User: Here is the target, a (p)ppGpp synthase/HD superfamily hydrolase from Hyphomicrobiales: MTYEAQLKKAIDIATKAHEGQSSKTGGPFIDHVRRVAEHVTGEDETLVAWLHDVVEKGPGWTFERLREEGFSQRVIDAVDAMSKRDGEDYFDFVRRSIESPLARPVKRADLTDNLAQMRQMGGDGGKFAEGLRILGETYPA

And here is the starting nanobody: QVQLVESGGGLVQAGGSLRLSCAASGFTNGIYIMAWYRQAPGKEREWVAAIMAKTGSTKYADSVKGRFTISRDNAKNTVYLQMNSLKPEDTAVYYCYVEDYDDYWGQGTQVTVSA

Here is the predicted structure of the unmutated complex.
């Protein structure tokens, strides 16, 4: 499957999986996903960005179902790294996500978008700002 | 243990009012955002209103603007939804949502608005 075919499929899956979902600040959840995808530059990073919440938030989606759709194990493992597990400490989750070289730039874009959206509502950024600090300490530029 | 307890739902005639409450307890981290969602039969859960816990900034879905008011008790981790000028299309199960580092959902309270 070509990258263009994979990208179209990832967008279609994410759009359907997040249909009717709102972010915590009220906008369509798919807009968050799109902005994250727009802020990464690699082909696999873009696929991961579009899919990064599909298993966590999309009814009926599993990592096996993503494999059945034809995504590589490399992409699926990065989506798994981006998916919080039941009972996982939030900052342990952040540390696990950024250990994946493929997920890391996607996690940076995800945290950055969440921080920006919360600041637009007048929030202080909280856990998202701390997540970005952890990433910057672990992987300095 | 984190607990969210909704109350204040019920049956009301169109044009009436209800006040929903959600008491949040057991949080060890600072609460970041509190919100209300609703789900009508056969529909997706929809966001209704949110309040930033620290600043008190609020935001509303267009369908409820001017009729609903979200507020927070400064002394408690309790969020309210004052619902005025209720319409039959407001009939739904209303869910409290609270986020610290994790997100938490209440069990829901039924609001039924009769014609």
């Amino acid at each position: 499957m070509t990258y263009e075919a994979q990208l179209k499929k990832a967008i279609d899956i994410a759009t359907k999986a997040h249909e009717g979902q709102s972010s915590k600040t009220g906008g369509p959840f798919i807009d968050h996903v799109r902005r994250v995808a727009e802020h990464v530059t690699g082909e696999d990073e873009t696929l991961v960005a579009w899919l990064h919440d599909v298993v966590e938030k999309g009814p009926g989606w599993t990592f096996e179902r993503l494999r059945e759709e034809g995504f590589s194990q490399r992409v699926i493992d990065a989506v798994d790294a981006m998916s919080k597990r039941d009972g996982e400490d939030y900052f342990d989750f952040v540390r696990r996500s950024i250990e994946s070289p493929l997920a890391r730039p996607v996690k940076r874009a995800d945290l950055t978008d969440n921080l920006a959206q919360m600041r637009q509502m007048g929030g202080d950024g909280g856990k998202f700002a701390e997540g970005l600090r952890i990433l910057g300490e672990t992987y300095p530029a | 243990q984190v607990q969210l307890v909704e109350s204040g739902g019920g049956l009301v005639q169109a044009g009436g009012s209800l006040r929903l409450s959600c008491a949040a307890s057991g949080f060890t981290n600072g609460i970041y955002i509190m919100a209300w969602y609703r789900q009508a039969p056969g529909k997706e859960r929809e966001w209704v209103a949110a309040i930033m816990a620290k600043t008190g900034s609020t935001k509303y879905a267009d369908s409820v603007k001017g009729r609903f008011t979200i507020s927070r008790d400064n002394a408690k981790n309790t969020v309210y939804l004052q619902m005025n000028s209720l319409k039959p299309e407001d009939t739904a199960v209303y869910y409290c949502y609270v986020e610290d580092y994790d997100d938490y959902w209440g069990q829901g309270t039924q609001v039924t608005v009769s014609a």

Where do they meet?

Model: The nanobody covers the target's loop around Lys24 and Thr25, the stretch from Met118 to Phe128 with its glycine-rich loop, and a patch comprising Lys84, Tyr90 and Phe91. It uses all three CDRs and framework residue Trp47. Numbering is sequential along each chain and follows no antibody scheme. Nothing here is measured in a lab: the structures are predicted, and each effect is judged from those predictions.

User: Take the best design so far as the template each time. What does Tyr32Asp in CDR1 do?

Model: It is predicted to improve binding, and this design becomes the template. The tyrosine lies against the target's Met118, Gly125, Gly126 and Phe128. Aspartate keeps only Met118 and sits near the like-charged Asp124 of the target, so the contacts do not explain the gain.

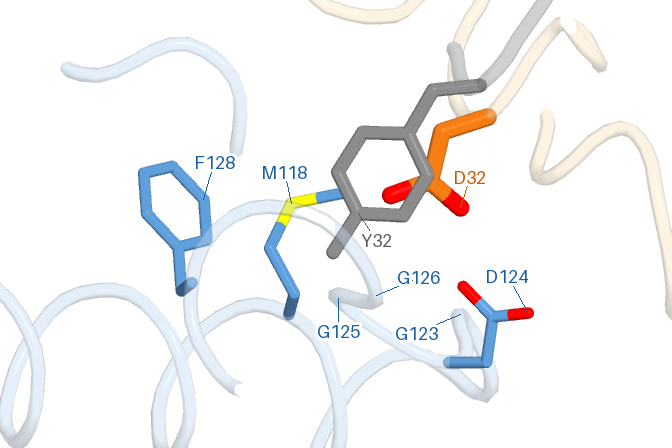
Tyr32Asp, with the old side chain gray, the new one orange, and target residues including Met118, Asp124 and Phe128 blue. These views use one predicted model apiece and draw its polar contacts as dashes; the discussion ignores those that don't recur across predictions.

User: What about Ile33Leu, next door?

Model: This design comes out behind in the prediction, so isoleucine stays. Both isomers touch the target's Lys24 and Met118. Moving the branch point changes the side chain's shape, but the contacts reveal no clear cause.

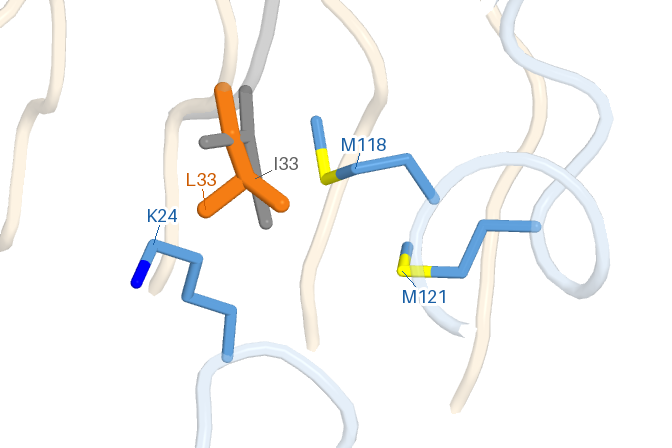
Ile33Leu beside target residues Lys24, Met118 and Met121.

User: And an aromatic ring there, Ile33Phe?

Model: Computed binding goes down, and the template is unchanged. Phenylalanine keeps the target's Lys24 but loses Met118. The binder's Trp47 also loses its hydrogen bond to the Lys24 backbone, and its Glu99 stops packing against that lysine, suggesting that the ring disturbs its neighbours.

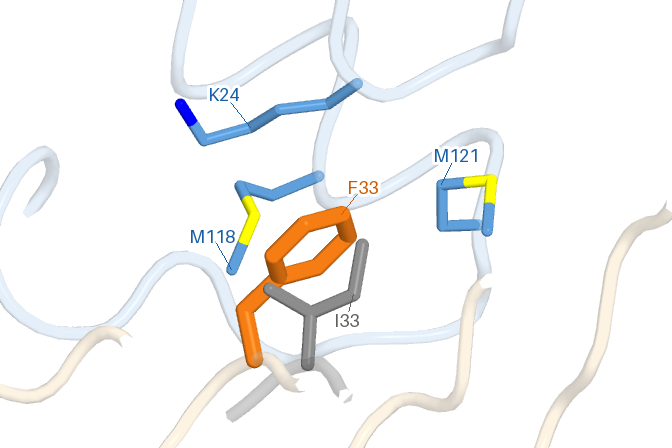
Ile33Phe with the target's Lys24, Met118 and Met121.

User: How does Tyr97His in CDR3 fare?

Model: It is a poorer predicted binder and is set aside. Tyrosine only grazes the target's Lys24, and histidine makes no lasting target contact. The larger ring may support nearby binder residues, though so faint a contact explains little.

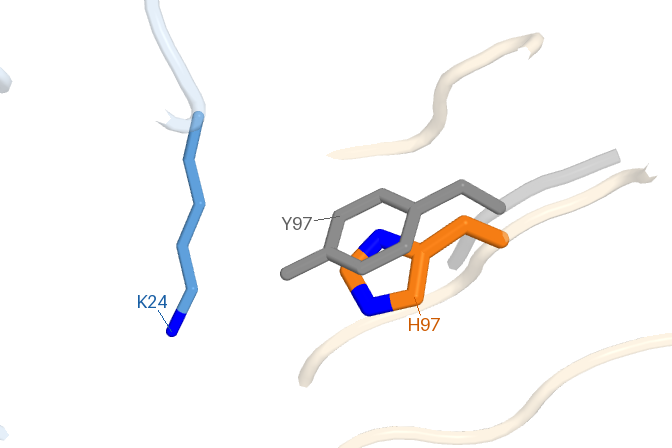
Tyr97His near the target's Lys24.

User: What happens with Ala50Phe in CDR2?

Model: The modelled interface deteriorates sharply, so alanine stays. It just brushes the target's Lys24 and Met121. Phenylalanine rests against Met121, but the binder's Trp47 loses its contact with target Ser22 and its hydrogen bond to the Lys24 backbone. There is probably too little room for a ring.

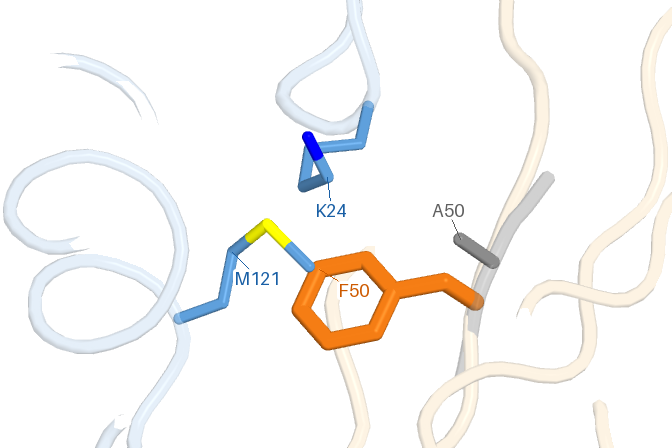
Ala50Phe with target residues Lys24 and Met121.

User: And Met52Asn, in the same loop?

Model: It is predicted to impair binding severely and is not kept. Methionine spans the target's Met118 and Met121, whereas asparagine reaches only Met121. The binder's Ile33 also loses target Lys24. A short polar amide seems a poor match for two greasy methionines.

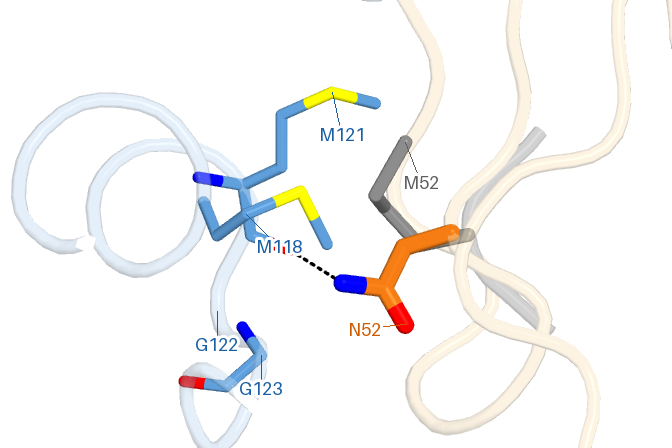
Met52Asn beside the target's Met118, Met121, Gly122 and Gly123.

User: What does Ile33Met give?

Model: A poorer predicted binder, leaving the template as it is. Where isoleucine meets the target's Lys24 and Met118, methionine merely skims Lys24. The binder also loses Trp47's contact with target Ser22 and Lys59's hydrogen bond to the Thr25 backbone. A flexible, unbranched chain may fill this space less firmly.

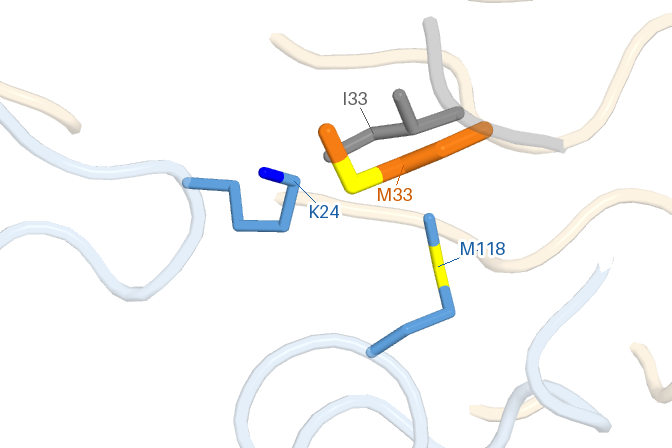
Ile33Met with target residues Lys24 and Met118.

User: How about Lys59Asn/Tyr101Phe, in CDR2 and CDR3?

Model: Computed binding goes up, and both mutations enter the template. Asn59 preserves the hydrogen bond to the target's Thr25 backbone but gives up Met121. Tyr101 touches the target's Tyr90, Phe91 and Lys127, with a backbone hydrogen bond to the last; Phe101 instead lies against Phe91, Gly126 and Glu130.

Elsewhere, the binder's Asp32 settles against target Gly123 and Asp124 and hydrogen-bonds to the Asp124 backbone. That may offset two losses: binder Glu99's packing against target Lys24, and binder Asp102's salt bridge to target Lys84. Neither mutation can be credited alone.

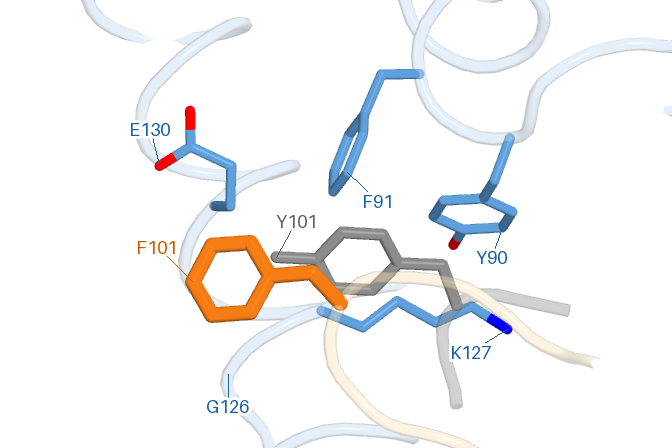
Tyr101Phe among the target's Tyr90, Phe91, Gly126, Lys127 and Glu130.

User: What does Ile33Val do on this template?

Model: The design comes out behind in the prediction and is dropped. One carbon shorter, valine holds the target's Met118 but no longer reaches Lys24. CDR2 gains some contacts, yet the binder's Met52 loses Met118 and its Tyr97 loses a hydrogen bond to Lys24. Valine appears too small to bridge the two target segments.

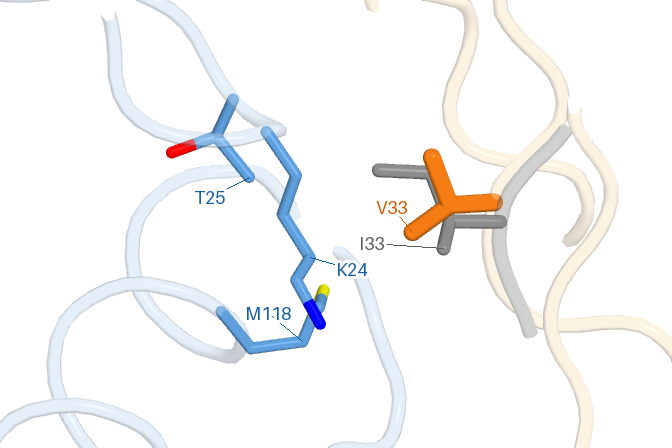
Ile33Val near target residues Lys24, Thr25 and Met118.

User: And Asp32Leu/Asp102Gln, in CDR1 and CDR3?

Model: The pair is predicted to impair binding, so both aspartates stay. It removes like-charge pairings with the target's Asp124 and Asp89, and Gln102 hydrogen-bonds to Asp89 and the Tyr90 backbone. Leu32, however, keeps only target Met118, losing the hydrogen bonds that Asp32 now makes to the backbone of Asp124 and Gly125. Those bonds may outweigh the charge relief, but the two mutations are not separated.

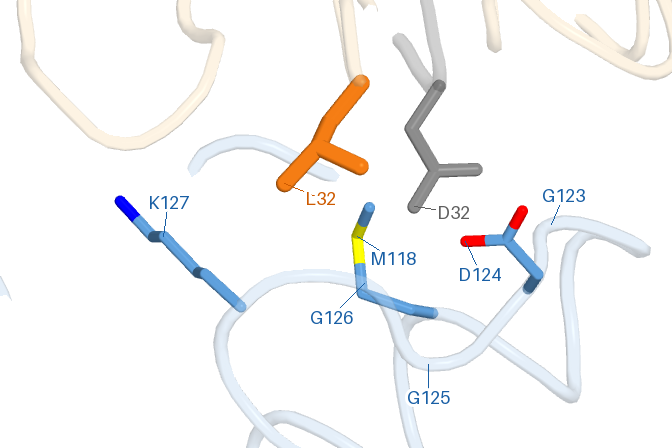
Asp32Leu with the target's Met118 and Gly123 through Lys127.

User: What about Met52Asp/Glu99Tyr, in CDR2 and CDR3?

Model: Computed binding goes down steeply, and neither is kept. In the template, Met52 touches the target's Met118 and Met121, while Glu99 forms salt bridges with its Lys24 and Lys127. The mutant cannot be placed reliably on the target, so its contacts are unknown.

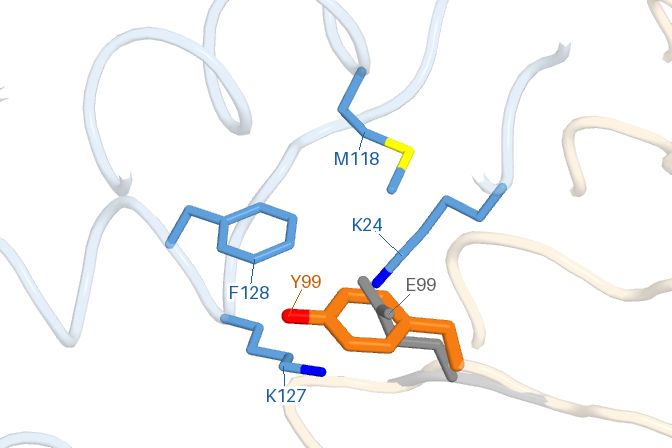
Glu99Tyr, with the variant laid onto the template's pose, beside target Lys24, Met118, Lys127 and Phe128.

User: And Glu99Tyr alone?

Model: It is a far poorer predicted binder, so glutamate stays. Tyrosine lies against the target's Lys24 and Phe128, but a neutral ring cannot replace either salt bridge. The binder's Asp32 also loses its bonds to the target backbone at Asp124 and Gly125. A negative charge between the two lysines appears important.

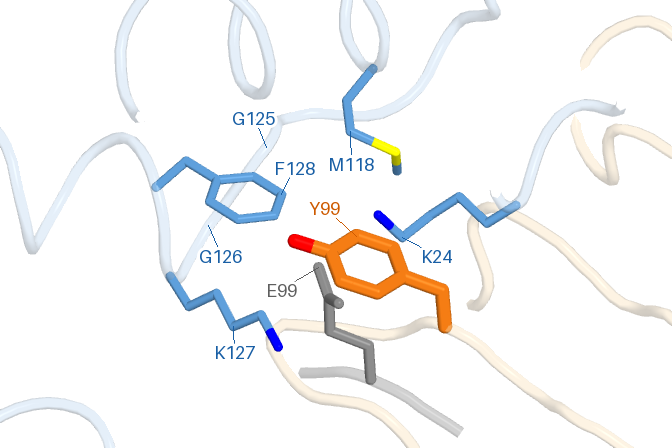
Glu99Tyr among target residues including Lys24, Lys127 and Phe128.

User: What does Asp102Glu change?

Model: Computed binding is about level, and the template keeps aspartate. Either acid sits near the target's Asp89, so the extra carbon leaves the like-charge pairing in place.

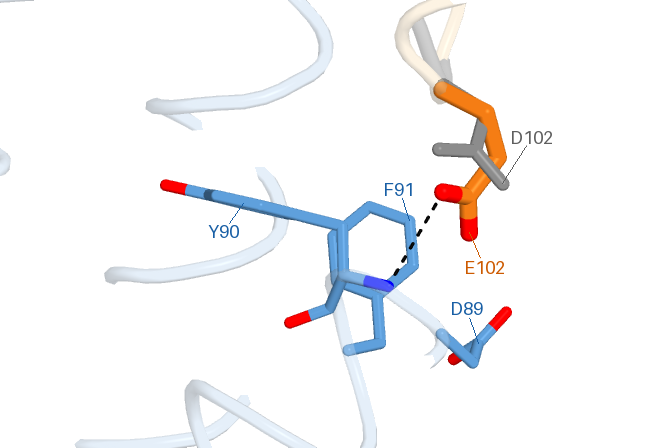
Asp102Glu beside the target's Asp89, Tyr90 and Phe91.

User: How does Ile33Leu fare on the current template?

Model: It comes out ahead in the prediction and is carried forward. Leucine touches the target's Lys24 and Met118, as isoleucine does, while the binder's Ser57 and Asn59 gain packing against target Met121. The same mutation falls behind before Lys59Asn/Tyr101Phe is present, so that pair may alter the fit enough to suit leucine's shape.

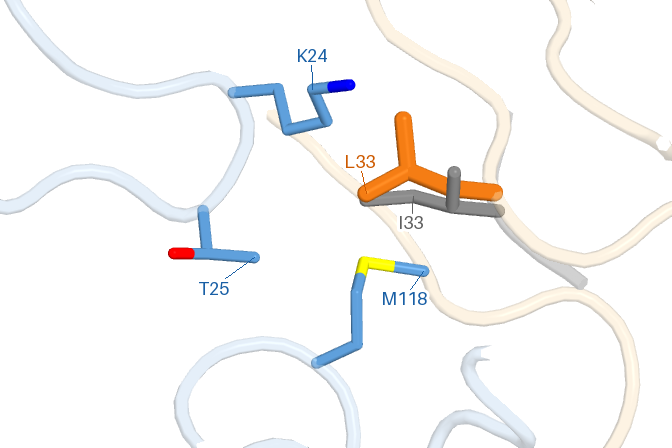
Ile33Leu with target residues Lys24, Thr25 and Met118.

User: What about Leu33Trp/Asp103Gln, in CDR1 and CDR3?

Model: The modelled interface deteriorates greatly, and the template stands. Tryptophan adds the target's Met121 to leucine's contacts, while Gln103 trades a salt bridge with target Lys127 for a hydrogen bond to target Lys57. The nanobody shifts, gaining some contacts but pulling its Asp32 off the target's Met118 and Asp124. Added bulk, lost charge or both could be responsible.

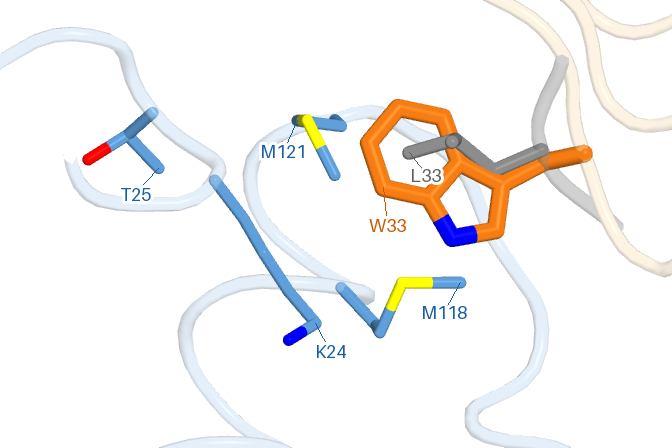
Leu33Trp beside the target's Lys24, Thr25, Met118 and Met121.

User: And Asn59Thr in CDR2?

Model: This design comes out far behind in the prediction, so asparagine stays. Threonine still touches the target's Met121 but lacks the hydrogen bond to the Thr25 backbone. The binder's Trp47 loses Thr25 too, and its Ser57 stops packing against Met121. Lysine and asparagine both make the bond, which suggests that threonine's hydroxyl cannot reach.

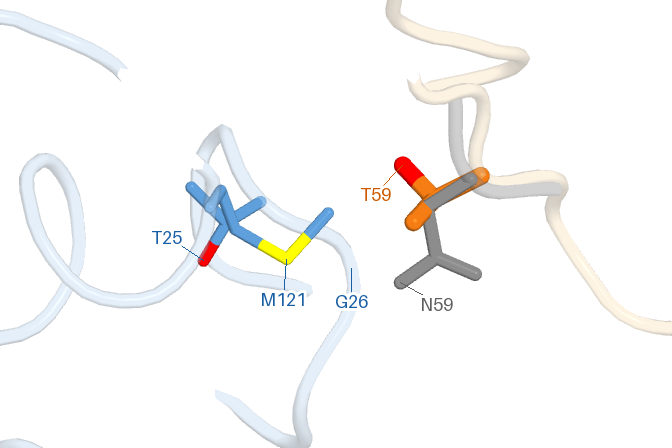
Asn59Thr near target residues Thr25, Gly26 and Met121.

User: What does Asp100Phe in CDR3 do?

Model: Predicted binding is essentially unchanged, and the mutation is not adopted. Both side chains scarcely reach the target's Lys127. Gains elsewhere, including a salt bridge from binder Asp103 to target Lys24, may balance lost packing against the target's Met121 and Glu130.

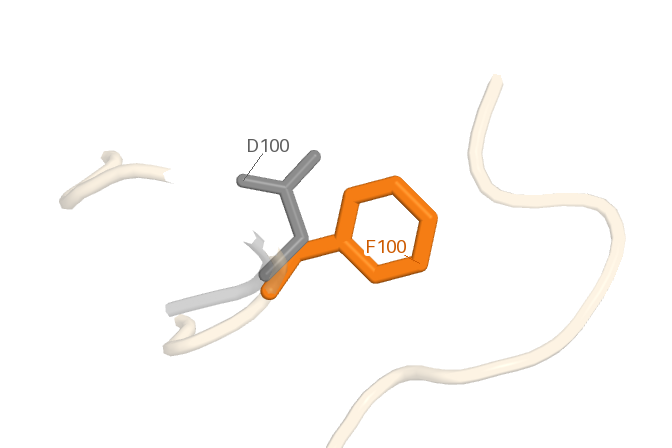
Asp100Phe, with no target residue close enough to be drawn.

User: How about Met52Leu in CDR2?

Model: It is predicted to impair binding markedly, so methionine stays. Leucine touches the target's Met121 and Gly122 but misses Met118. The binder's Phe101 gains contact with target Lys127, yet its Asp32 comes away from Met118 and Asp124. Hydrophobicity alone seems insufficient: like asparagine, leucine probably lacks the reach to span both methionines.

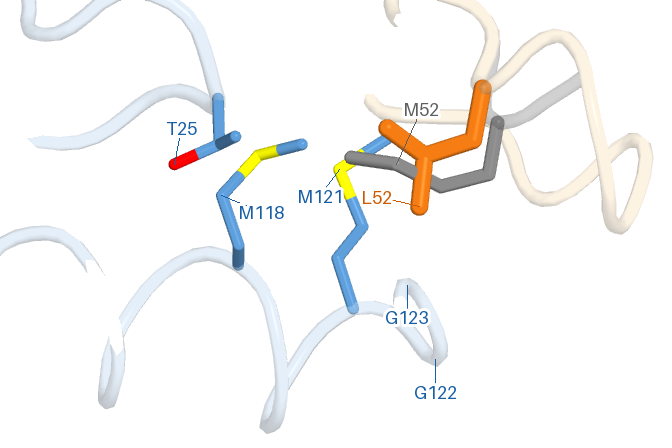
Met52Leu among target residues including Met118, Met121 and Gly122.

User: Which design is best overall?

Model: The one carrying Tyr32Asp/Ile33Leu/Lys59Asn/Tyr101Phe. It is a far better predicted binder than the starting nanobody, and its interface is modelled with confidence.

Its sequence is: QVQLVESGGGLVQAGGSLRLSCAASGFTNGIDLMAWYRQAPGKEREWVAAIMAKTGSTNYADSVKGRFTISRDNAKNTVYLQMNSLKPEDTAVYYCYVEDFDDYWGQGTQVTVSA

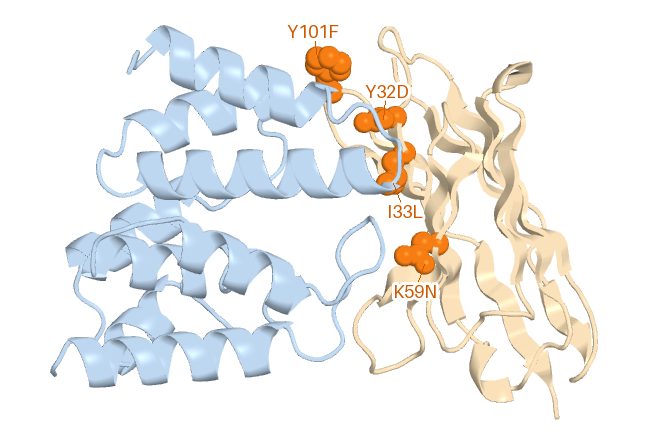
The final complex, with the target pale blue, the binder pale orange, and side chains that differ from the start as orange spheres.

User: So what does this target want from a binder?

Model: The predictions favor an acid at binder position 99, pairing with the target's Lys24 and Lys127, with the binder's Asp103 also engaging Lys127. They favor methionine at 52 across the target's Met118 and Met121, and a medium-sized branched side chain at 33 between Lys24 and Met118. Whether that is leucine or isoleucine depends on the rest of the binder.

The target's loop backbones offer hydrogen bonds: Asp124 and Gly125 to the binder's Asp32, Lys24 to its Trp47, and Thr25 to its Asn59. The binder's Phe101 supplies an aromatic partner for target Phe91, though its benefit is seen only together with Asn59.

The predictions argue against bulk at binder position 50, shorter side chains at 52, threonine at 59, histidine at 97, tyrosine at 99, and aromatic, unbranched or smaller residues at 33. Positions 100 and 102 appear more tolerant, judging from the few substitutions made there.